# Reading an antibody interface, one variant at a time

The starting design is an antibody Fv modelled against small, acid-soluble spore protein I from Paenibacillaceae, mainly across the target's helices. All structures and binding outcomes here are computational predictions, and none was measured.

Target sequence: MNTIDLRQAIITRVKDKSNEELTDIIQDSIGSDERALPGLGVLFEMIWQDSSASDQSRMVNSLHQHLHTDSGAPESGLGHS

Starting design: VH: QVQLQESGPGLVAPSQSLSITCTVSGFPLTTSTVNWVRQPPGKGLEWLGMIYGSGSTDYNSALKSRLSISKDNSKSQVFLKMNSLHTDDTARYYCAREGIYTGMYWGQGTTVTVSS VL: DIVLTQSPASLSASVGETVTITCRASGNVYNTLAWYQQKQGKSPQLLVYYASKLEDGVPSRFSGSGSGTQYSLKINSLQPDDFGSYYCQHLGSSYTTFGGGTKLEIK

In silico complex, binder last:
């Protein structure tokens, strides 16, 4: 399956989901089977494309913060939810 | 590993209600979708409905008026209730865990016979 | 909702042969299609997901293909353990549907 087909497949699977259900899908993907990673990437791509520049900056800052900790939670105790 | 096991009444009279319990392990019921599917003897698979991690449900539109799916996260159990049974409801009933990025993983199923 | 038409409904073949089972969707399912094997008296077992991805532990002689409305399951070099029923499935956003099944019998 090429990259375009995966985007369309994920959209087909999630298009009628509520915000709570979308949250569950993302949470179920975290730390799960590596087969979830391409689909999670598609979800992130959609979020990114529909986000403002300031929200995009916040997401990048969160990623940068994560990459400078041992566990994926901020060591300083500051959370980004 | 993902495991699902159905437990039901075996024999039920027409016009009564069916209750089946699906006990799950190896995945988080709080964030996972569980489906119910039945298979009449010698026939194909018929989707009944599903319950999301949130507790929201979707049902087969042809059966929706008779179906109720619920769960108890603390007991790792999903429940199927079907009202107003007919002999045509005789089938093997399965619960199955759905992965958004894969397919479904099935329990062994439980046979329900609707007969007077 | 999407309707799946599976063909053939039954098929006889010999060990060592190659068979192809088809699944036609009433509309584009964008590869949200899975294949299951069901042996007599057992629950369905996942073979293929997202049209062409092989489930872990499934022999490589099984393969899925297709796109749009036309999908196929191919079984190369049939083994005695491969006889049983096969189902395609579309996994939608708020529902799922199954094909009518294909019974694969030893000739």
């Amino acid at each position: 399956m090429n990259t375009i087909d995966l985007r369309q497949a994920i959209i087909t699977r999630v298009k009628d989901k509520s915000n709570e259900e979308l949250t569950d899908i993302i949470q179920d993907s975290i730390g799960s089977d590596e087969r979830a990673l391409p689909g999670l990437g598609v979800l992130f791509e959609m979020i990114w494309q529909d986000s403002s520049a300031s929200d995009q900056s916040r997401m990048v800052n969160s990623l940068h913060q994560h990459l400078h900790t041992d566990s994926g939670a901020p060591e300083s105790g500051l959370g980004h939810s | 590993q993902v495991q699902l096991q159905e437990s039901g009444p075996g024999l039920v009279a027409p016009s009564q209600s069916l209750s089946i319990t699906c006990t799950v392990s190896g995945f988080p019921l709080t964030t996972s979708t569980v489906n119910w599917v039945r298979q009449p003897p010698g026939k194909g698979l018929e989707w009944l409905g599903m319950i999301y991690g949130s507790g929201s449900t979707d049902y087969n539109s042809a059966l929706k008026s008779r179906l109720s799916i619920s769960k108890d996260n603390s007991k790792s159990q999903v429940f199927l209730k079907m009202n107003s049974l007919h002999t045509d409801d005789t089938a093997r009933y399965y619960c199955a865990r759905e992965g958004i990025y894969t397919g479904m993983y099935w329990g062994q199923g439980t046979t329900v016979t609707v007969s007077s | 909702d999407i309707v799946l038409t599976q063909s053939p409904a039954s098929l006889s073949a010999s060990v060592g042969e190659t068979v192809t089972i088809t699944c036609r969707a009433s509309g584009n399912v964008y590869n949200t299609l899975a294949w299951y094997q069901q042996k007599q008296g057992k629950s369905p077992q996942l073979l293929v997901y997202y049209a062409s991805k092989l489930e872990d532990g499934v022999p490589s002689r099984f393969s899925g293909s297709g796109s749009g409305t036309q999908y196929s399951l191919k079984i190369n070099s049939l083994q005695p353990d491969d006889f049983g029923s096969y189902y395609c499935q579309h996994l939608g956003s708020s529902y799922t549907t199954f094909g009518g099944g294909t019974k694969l019998e030893i000739k």

H: and L: mark the heavy and light chains, each numbered sequentially; unprefixed residues belong to the target.

CDR-H3 occupies the center, where H:Y101 lies against I10, S29, A36 and G39, and H:E98 and H:R97 form salt bridges with R13 and D28. CDR-H2 faces K17, E20, E21 and D24. The light chain covers the target's N-terminal stretch, holds the R13–K17 backbone through L:S93, and pairs L:E55 with R35. Each variant is built on, and compared with, the best design so far: the incumbent.

## 1. H:Y52D and H:Y101V

What happens when H:Y52D and H:Y101V shrink tyrosines in CDR-H2 and CDR-H3? The calculation disfavors the variant and finds no reliable binding pose. Valine probably cannot span the I10–G39 surface as the ring does, while aspartate, though near K17, would also face acidic E21. Either could be responsible.

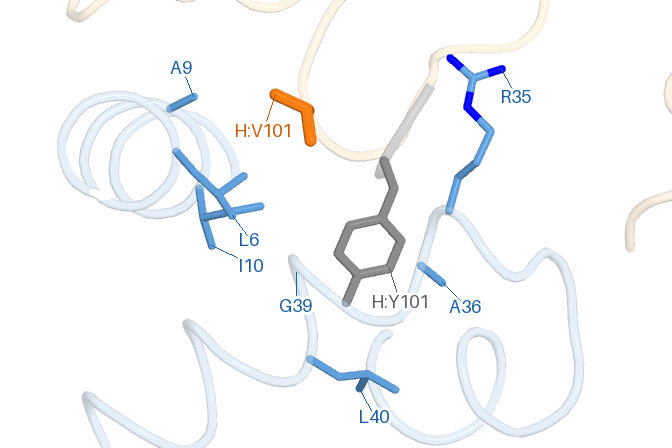
H:Y101V near I10, A36 and G39, with the old side chain gray, the new one orange and target residues blue. Throughout, dashed lines are the polar contacts of just the one model drawn; some don't hold up in repeat predictions, and the text doesn't count them.

## 2. H:V34M, H:G99F and H:Y101F

How do H:V34M, H:G99F and H:Y101F fare as a hydrophobic set? They are predicted to be neutral, so the incumbent stays. H:M34, like the valine, makes no lasting contact. H:F99 reaches D33 and R35, and H:F101 touches L43 but gives up the hydrogen bond to S29. New hydrogen bonds to D28 appear as its salt bridge with H:R97 disappears, so gains and losses may cancel.

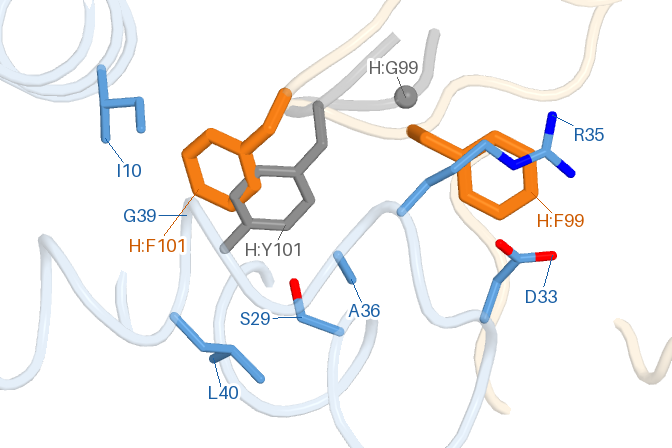
H:Y101F and H:G99F with I10, S29, D33, R35 and G39.

## 3. H:Y105D, L:Y49D and L:Y50R

Does trading tyrosines for charges through H:Y105D, L:Y49D and L:Y50R help? This variant scores below the incumbent, with its placement unresolved. H:Y105 and framework residue L:Y49 only graze R35, which aspartates might have suited. However, L:Y50 rests on M1 and L6, a nonpolar patch that is plausibly a poor home for arginine.

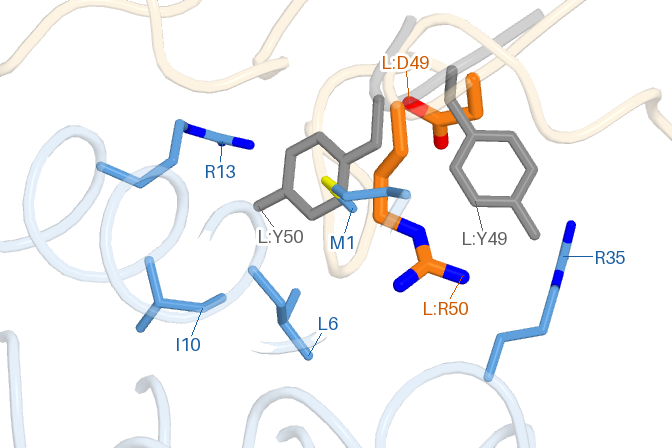
L:Y50R and L:Y49D laid onto the earlier design's pose, near M1, L6 and R35.

## 4. H:P28E, H:S56G and L:Y50G

What about H:P28E, H:S56G and L:Y50G, spread over three loops? The combination is computed to be unfavorable and yields no dependable pose. Glycine removes the ring covering M1 and L6, and glutamate brings negative charge toward D28. Losing the faint touch of H:S56 on E21 seems less important, though nothing separates these effects.

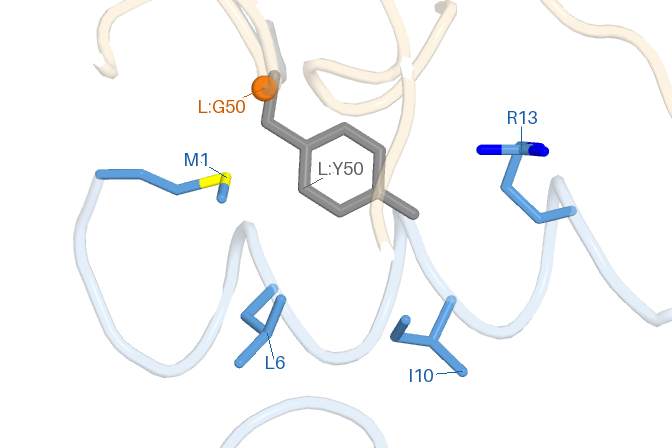
L:Y50G laid onto the earlier design's pose, beside M1, L6 and I10.

## 5. L:S93P

What does L:S93P do alone in CDR-L3? It is predicted to diminish binding, and the model cannot settle on an arrangement. The serine hydrogen-bonds to the backbone of R13 and D16, and its own backbone bonds to K17. Proline lacks both a hydroxyl and an amide hydrogen, so it probably dismantles this network.

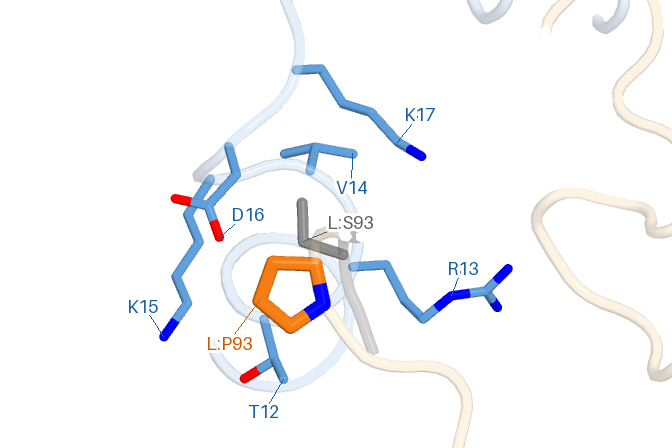
L:S93P laid onto the earlier design's pose, along the target from T12 to K17.

## 6. H:T102L and H:Y105K

How does CDR-H3 respond to H:T102L with H:Y105K? The pair is predicted to be deleterious, leaving the docking uncertain. Both original residues border R35, the threonine more closely. Lysine may repel that arginine, and leucine may crowd it.

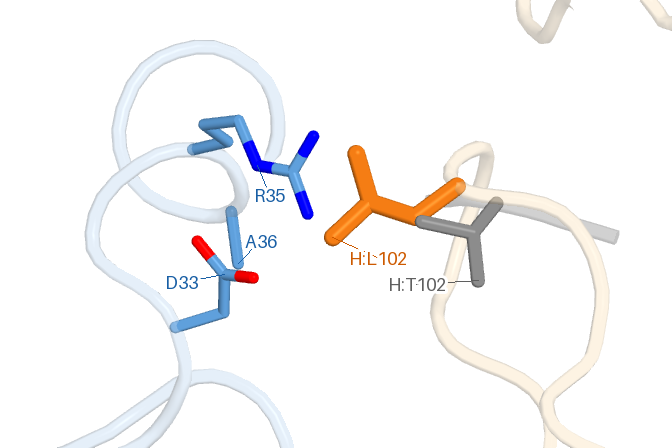
H:T102L beside D33, R35 and A36.

## 7. H:Y52R and L:Y49R

Is there room for an arginine on each chain, through H:Y52R and L:Y49R? The variant scores below the incumbent and lacks a trustworthy pose. H:R52 could pair with E21, but would also neighbor K17, while L:R49 would approach R35. Repulsion between positive charges is one possible explanation.

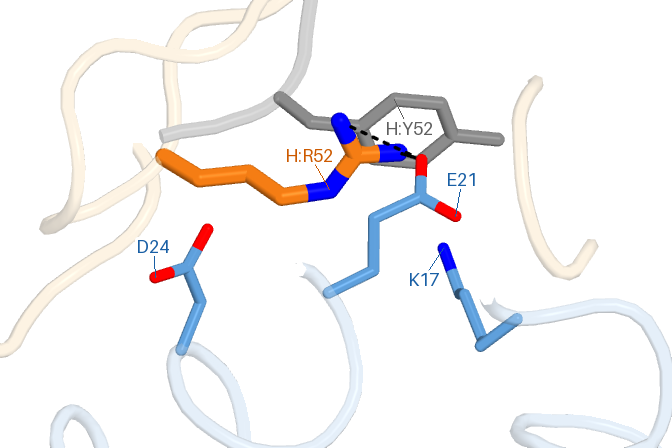
H:Y52R with K17, E21 and D24.

## 8. H:T31I, L:D56M and L:S93H

What follows from the bulkier H:T31I, L:D56M and L:S93H? The calculation disfavors them, and no clear complex emerges. Isoleucine removes a hydroxyl beside D28, and methionine removes a negative charge near R35. Histidine may fit poorly where the small serine meets the target's backbone.

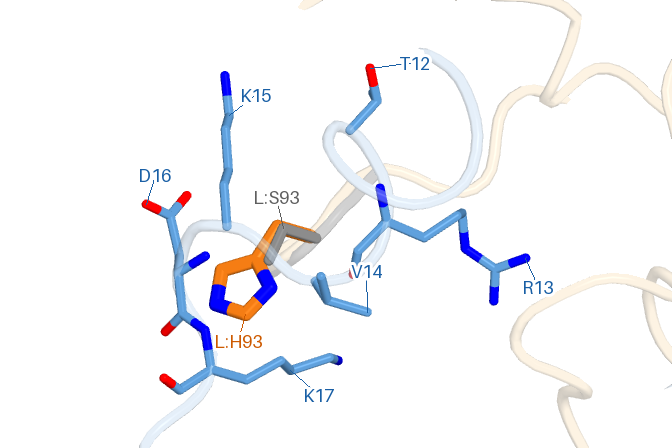
L:S93H laid onto the earlier design's pose, next to R13, D16 and K17.

## 9. H:Y101R, H:Y105N and L:N31S

Do the polar mutations H:Y101R, H:Y105N and L:N31S suit this surface? Together they are computed to be unfavorable, with no well-defined binding mode. The latter two alter contacts with R35 and M1. H:Y101R is the likeliest culprit, since it would push a charge against nonpolar I10 and A36.

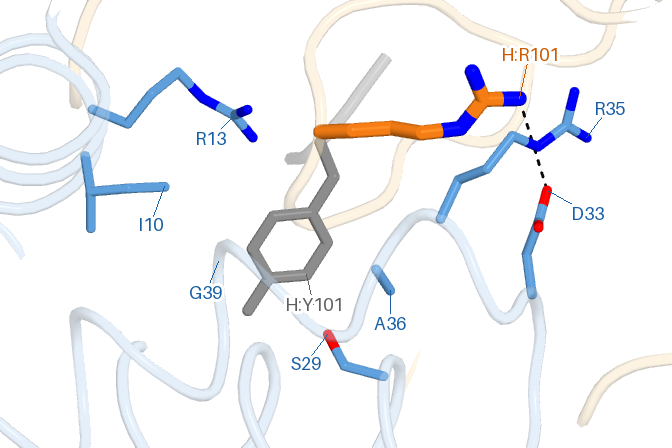
H:Y101R among I10, R13, R35, A36 and G39.

## 10. H:L29R, L:N31G and L:Y50F

Where do H:L29R, L:N31G and L:Y50F leave the design? They are predicted to be beneficial, and this variant becomes the incumbent. H:R29 reaches S32, whereas the leucine had no stable contact. L:G31 lets go of M1, and L:F50 shifts from M1 and L6 to L6 and A9, where a purely hydrophobic ring should be comfortable. H:S54 adds a hydrogen bond to D24, although the H:R97–D28 salt bridge is lost. The credit cannot be divided.

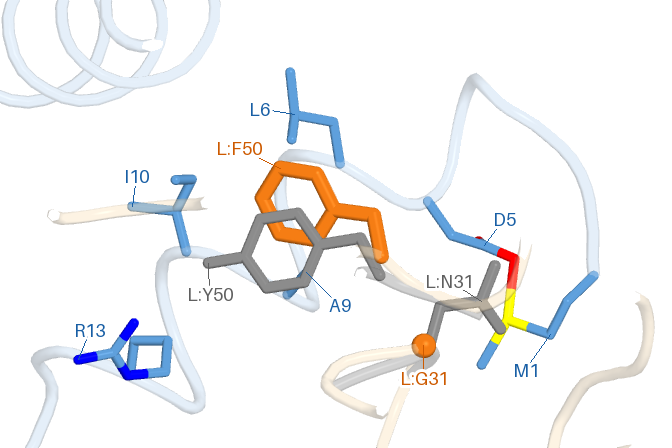
L:Y50F and L:N31G near M1, L6 and A9.

## 11. H:Y52H, H:S54H and L:S93R

How are H:Y52H, H:S54H and L:S93R received in CDR-H2 and CDR-L3? This variant scores far below the incumbent and cannot be placed with confidence. All three replaced residues make hydrogen bonds: H:Y52 to K17, H:S54 to D24 and L:S93 to the R13–K17 backbone. Disturbing them together probably loosens the grip of both chains.

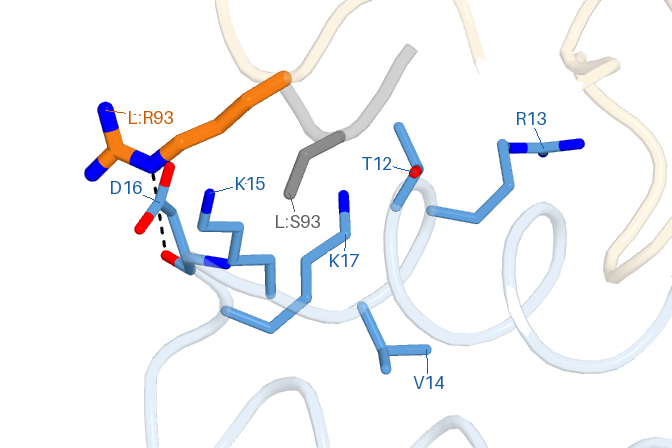
L:S93R beside R13, K15, D16 and K17.

## 12. H:Y101F

What does H:Y101F do without companions? It is predicted to boost binding and is carried forward. In the incumbent, the tyrosine contacts I10 and G39; phenylalanine adds I25 and A36. H:I100 also gains D28 and S29, though some contacts elsewhere, including that of H:R29 with S32, fade. Removing the hydroxyl likely lets the ring settle into a nonpolar site, a benefit that the other mutations or the different background may have masked in variant 2.

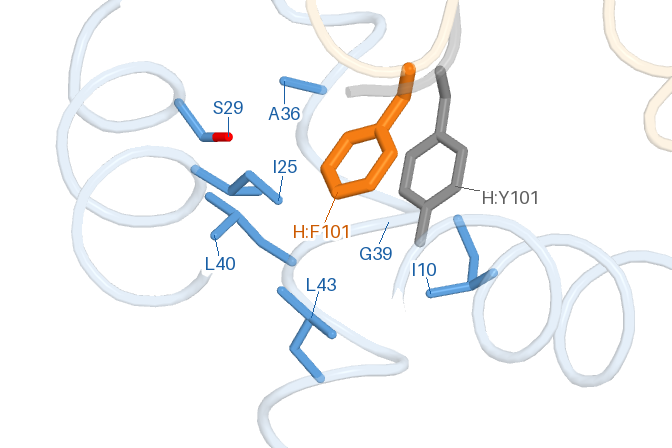
H:Y101F with I10, I25, A36, G39 and L43.

## 13. H:S32R, H:S54D and H:F101G

What comes of H:S32R, H:S54D and H:F101G, one in each heavy-chain CDR? They are predicted to be strongly deleterious, and no credible pose remains. Arginine might complement nearby D28, but aspartate would confront E20, and glycine would empty the site lined by I10, I25, A36 and G39. That cavity is probably a major cost.

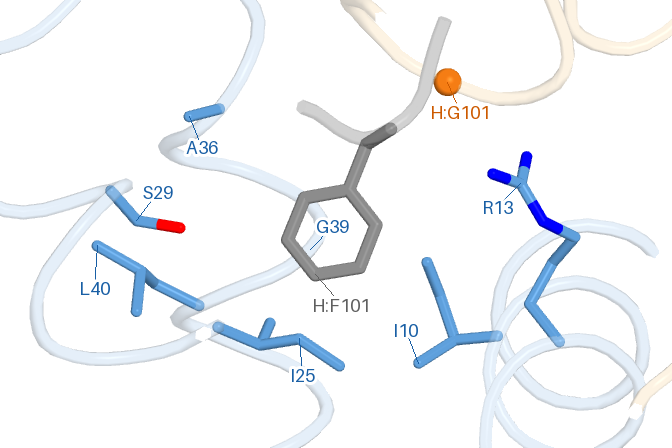
H:F101G laid onto the earlier design's pose, among I10, I25, A36 and G39.

## 14. H:S32K, H:Y52K and L:H90N

And if H:S32K and H:Y52K introduce lysines alongside L:H90N? The calculation disfavors the variant, although it still docks. Neither lysine forms a salt bridge: H:K32 merely brushes D24 instead of D28, and H:K52 leans on E21 as the tyrosine did. L:N90 loses a marginal contact with T12, and H:I100 moves from D28 and S29 toward R13 and V14. These shifts do not clearly explain the decline.

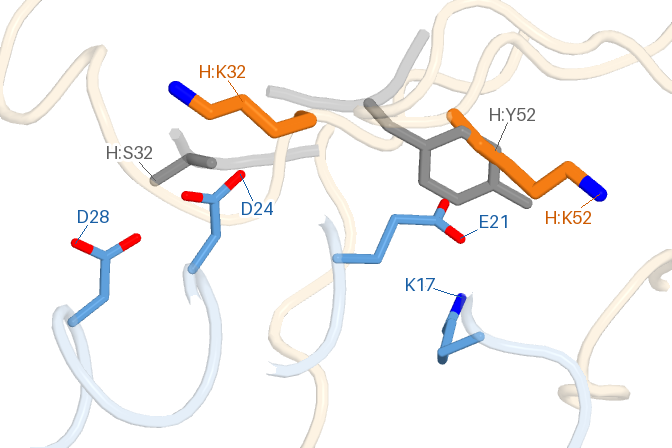
H:Y52K and H:S32K facing K17, E21, D24 and D28.

## 15. H:T30R, L:Y49W and L:S94R

What is the effect of enlarging three side chains with H:T30R, L:Y49W and L:S94R? The variant scores above the incumbent and replaces it. L:R94 turns a glancing touch on D16 into closer contact, a hydrogen bond to its backbone and a salt bridge with E21. L:W49 now lies against R35, as suits a broad aromatic ring beside arginine. H:R30, like the threonine, has no consistent partner, suggesting that the light-chain mutations matter more here.

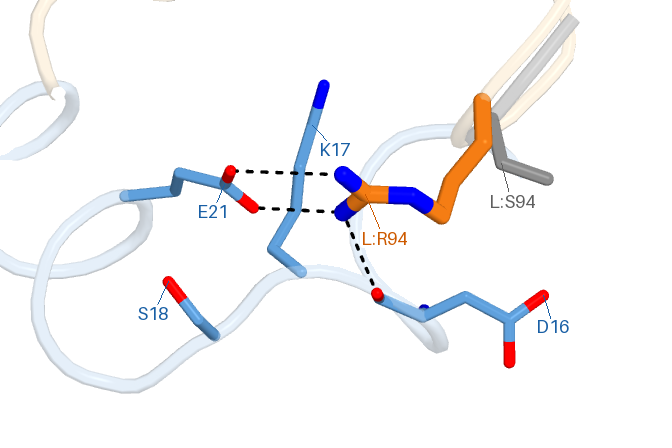
L:S94R with D16, K17, S18 and E21.

## 16. H:G53S and L:S52E

How do H:G53S and L:S52E play out in CDR-H2 and CDR-L2? The calculation favors the pair, and both are kept. Where glycine only skimmed D24, H:S53 hydrogen-bonds to D28, while H:T31 loses its bond to that residue. L:E52 reaches T3 and I4, which the serine did not. H:R30 now forms a salt bridge with D24 and a hydrogen bond with Q27, so part of the gain may come from engaging an inherited mutation.

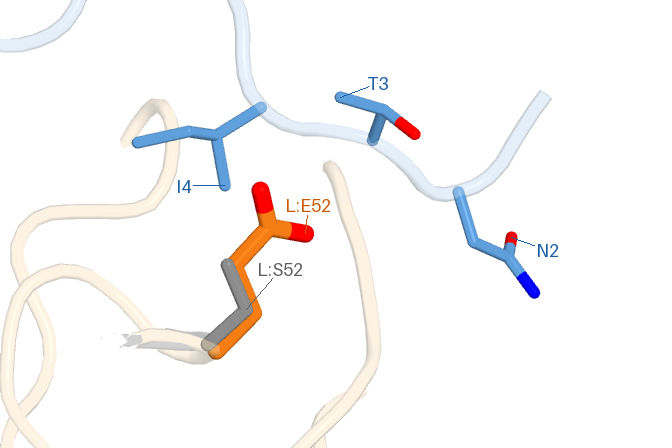
L:S52E next to N2, T3 and I4.

## The resulting design

Variant 16 is the overall best, with a confidently modelled interface, and it scores far above the start. It carries H:L29R, H:T30R, H:G53S, H:Y101F, L:N31G, L:Y49W, L:Y50F, L:S52E and L:S94R.

Final design: VH: QVQLQESGPGLVAPSQSLSITCTVSGFPRRTSTVNWVRQPPGKGLEWLGMIYSSGSTDYNSALKSRLSISKDNSKSQVFLKMNSLHTDDTARYYCAREGIFTGMYWGQGTTVTVSS VL: DIVLTQSPASLSASVGETVTITCRASGNVYGTLAWYQQKQGKSPQLLVWFAEKLEDGVPSRFSGSGSGTQYSLKINSLQPDDFGSYYCQHLGSRYTTFGGGTKLEIK

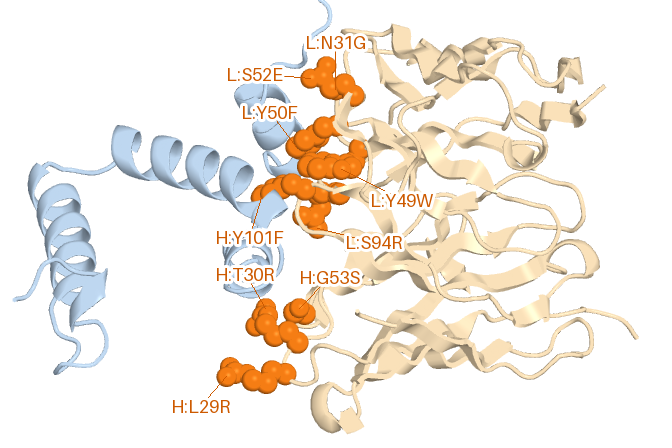
The whole final complex, with the target pale blue, the binder pale orange and side chains that differ from the start as orange spheres.

## What this target wants

The predictions favor hydrophobic rings on the nonpolar surfaces: H:F101 against I10, I25 and G39, and L:F50 against I4, L6, A9 and I10. Of the retained mutations, only H:Y101F is supported by a test on its own.

Along the acidic face, they favor well-placed arginines and small hydrogen-bond donors. H:R30 pairs with D24 and D28, L:R94 pairs with E21, and H:S53, H:S54 and H:S56 bond to D28, D24 and E21. H:Y52 covers K17 and E21, and L:S93 holds the R13–K17 backbone. The target's arginines take acidic partners, H:E98 for R13 and L:E55 for R35, with L:W49 and H:Y105 also flanking R35.

The calculations argue against proline at L:S93 and, less directly because the mutations come in groups, against bulky residues there, small or charged replacements for H:F101 and L:F50, replacing H:Y52, and positive charge near R35. Adding lysines near the acidic face is not enough either: charge appears to pay only when it pairs with a partner.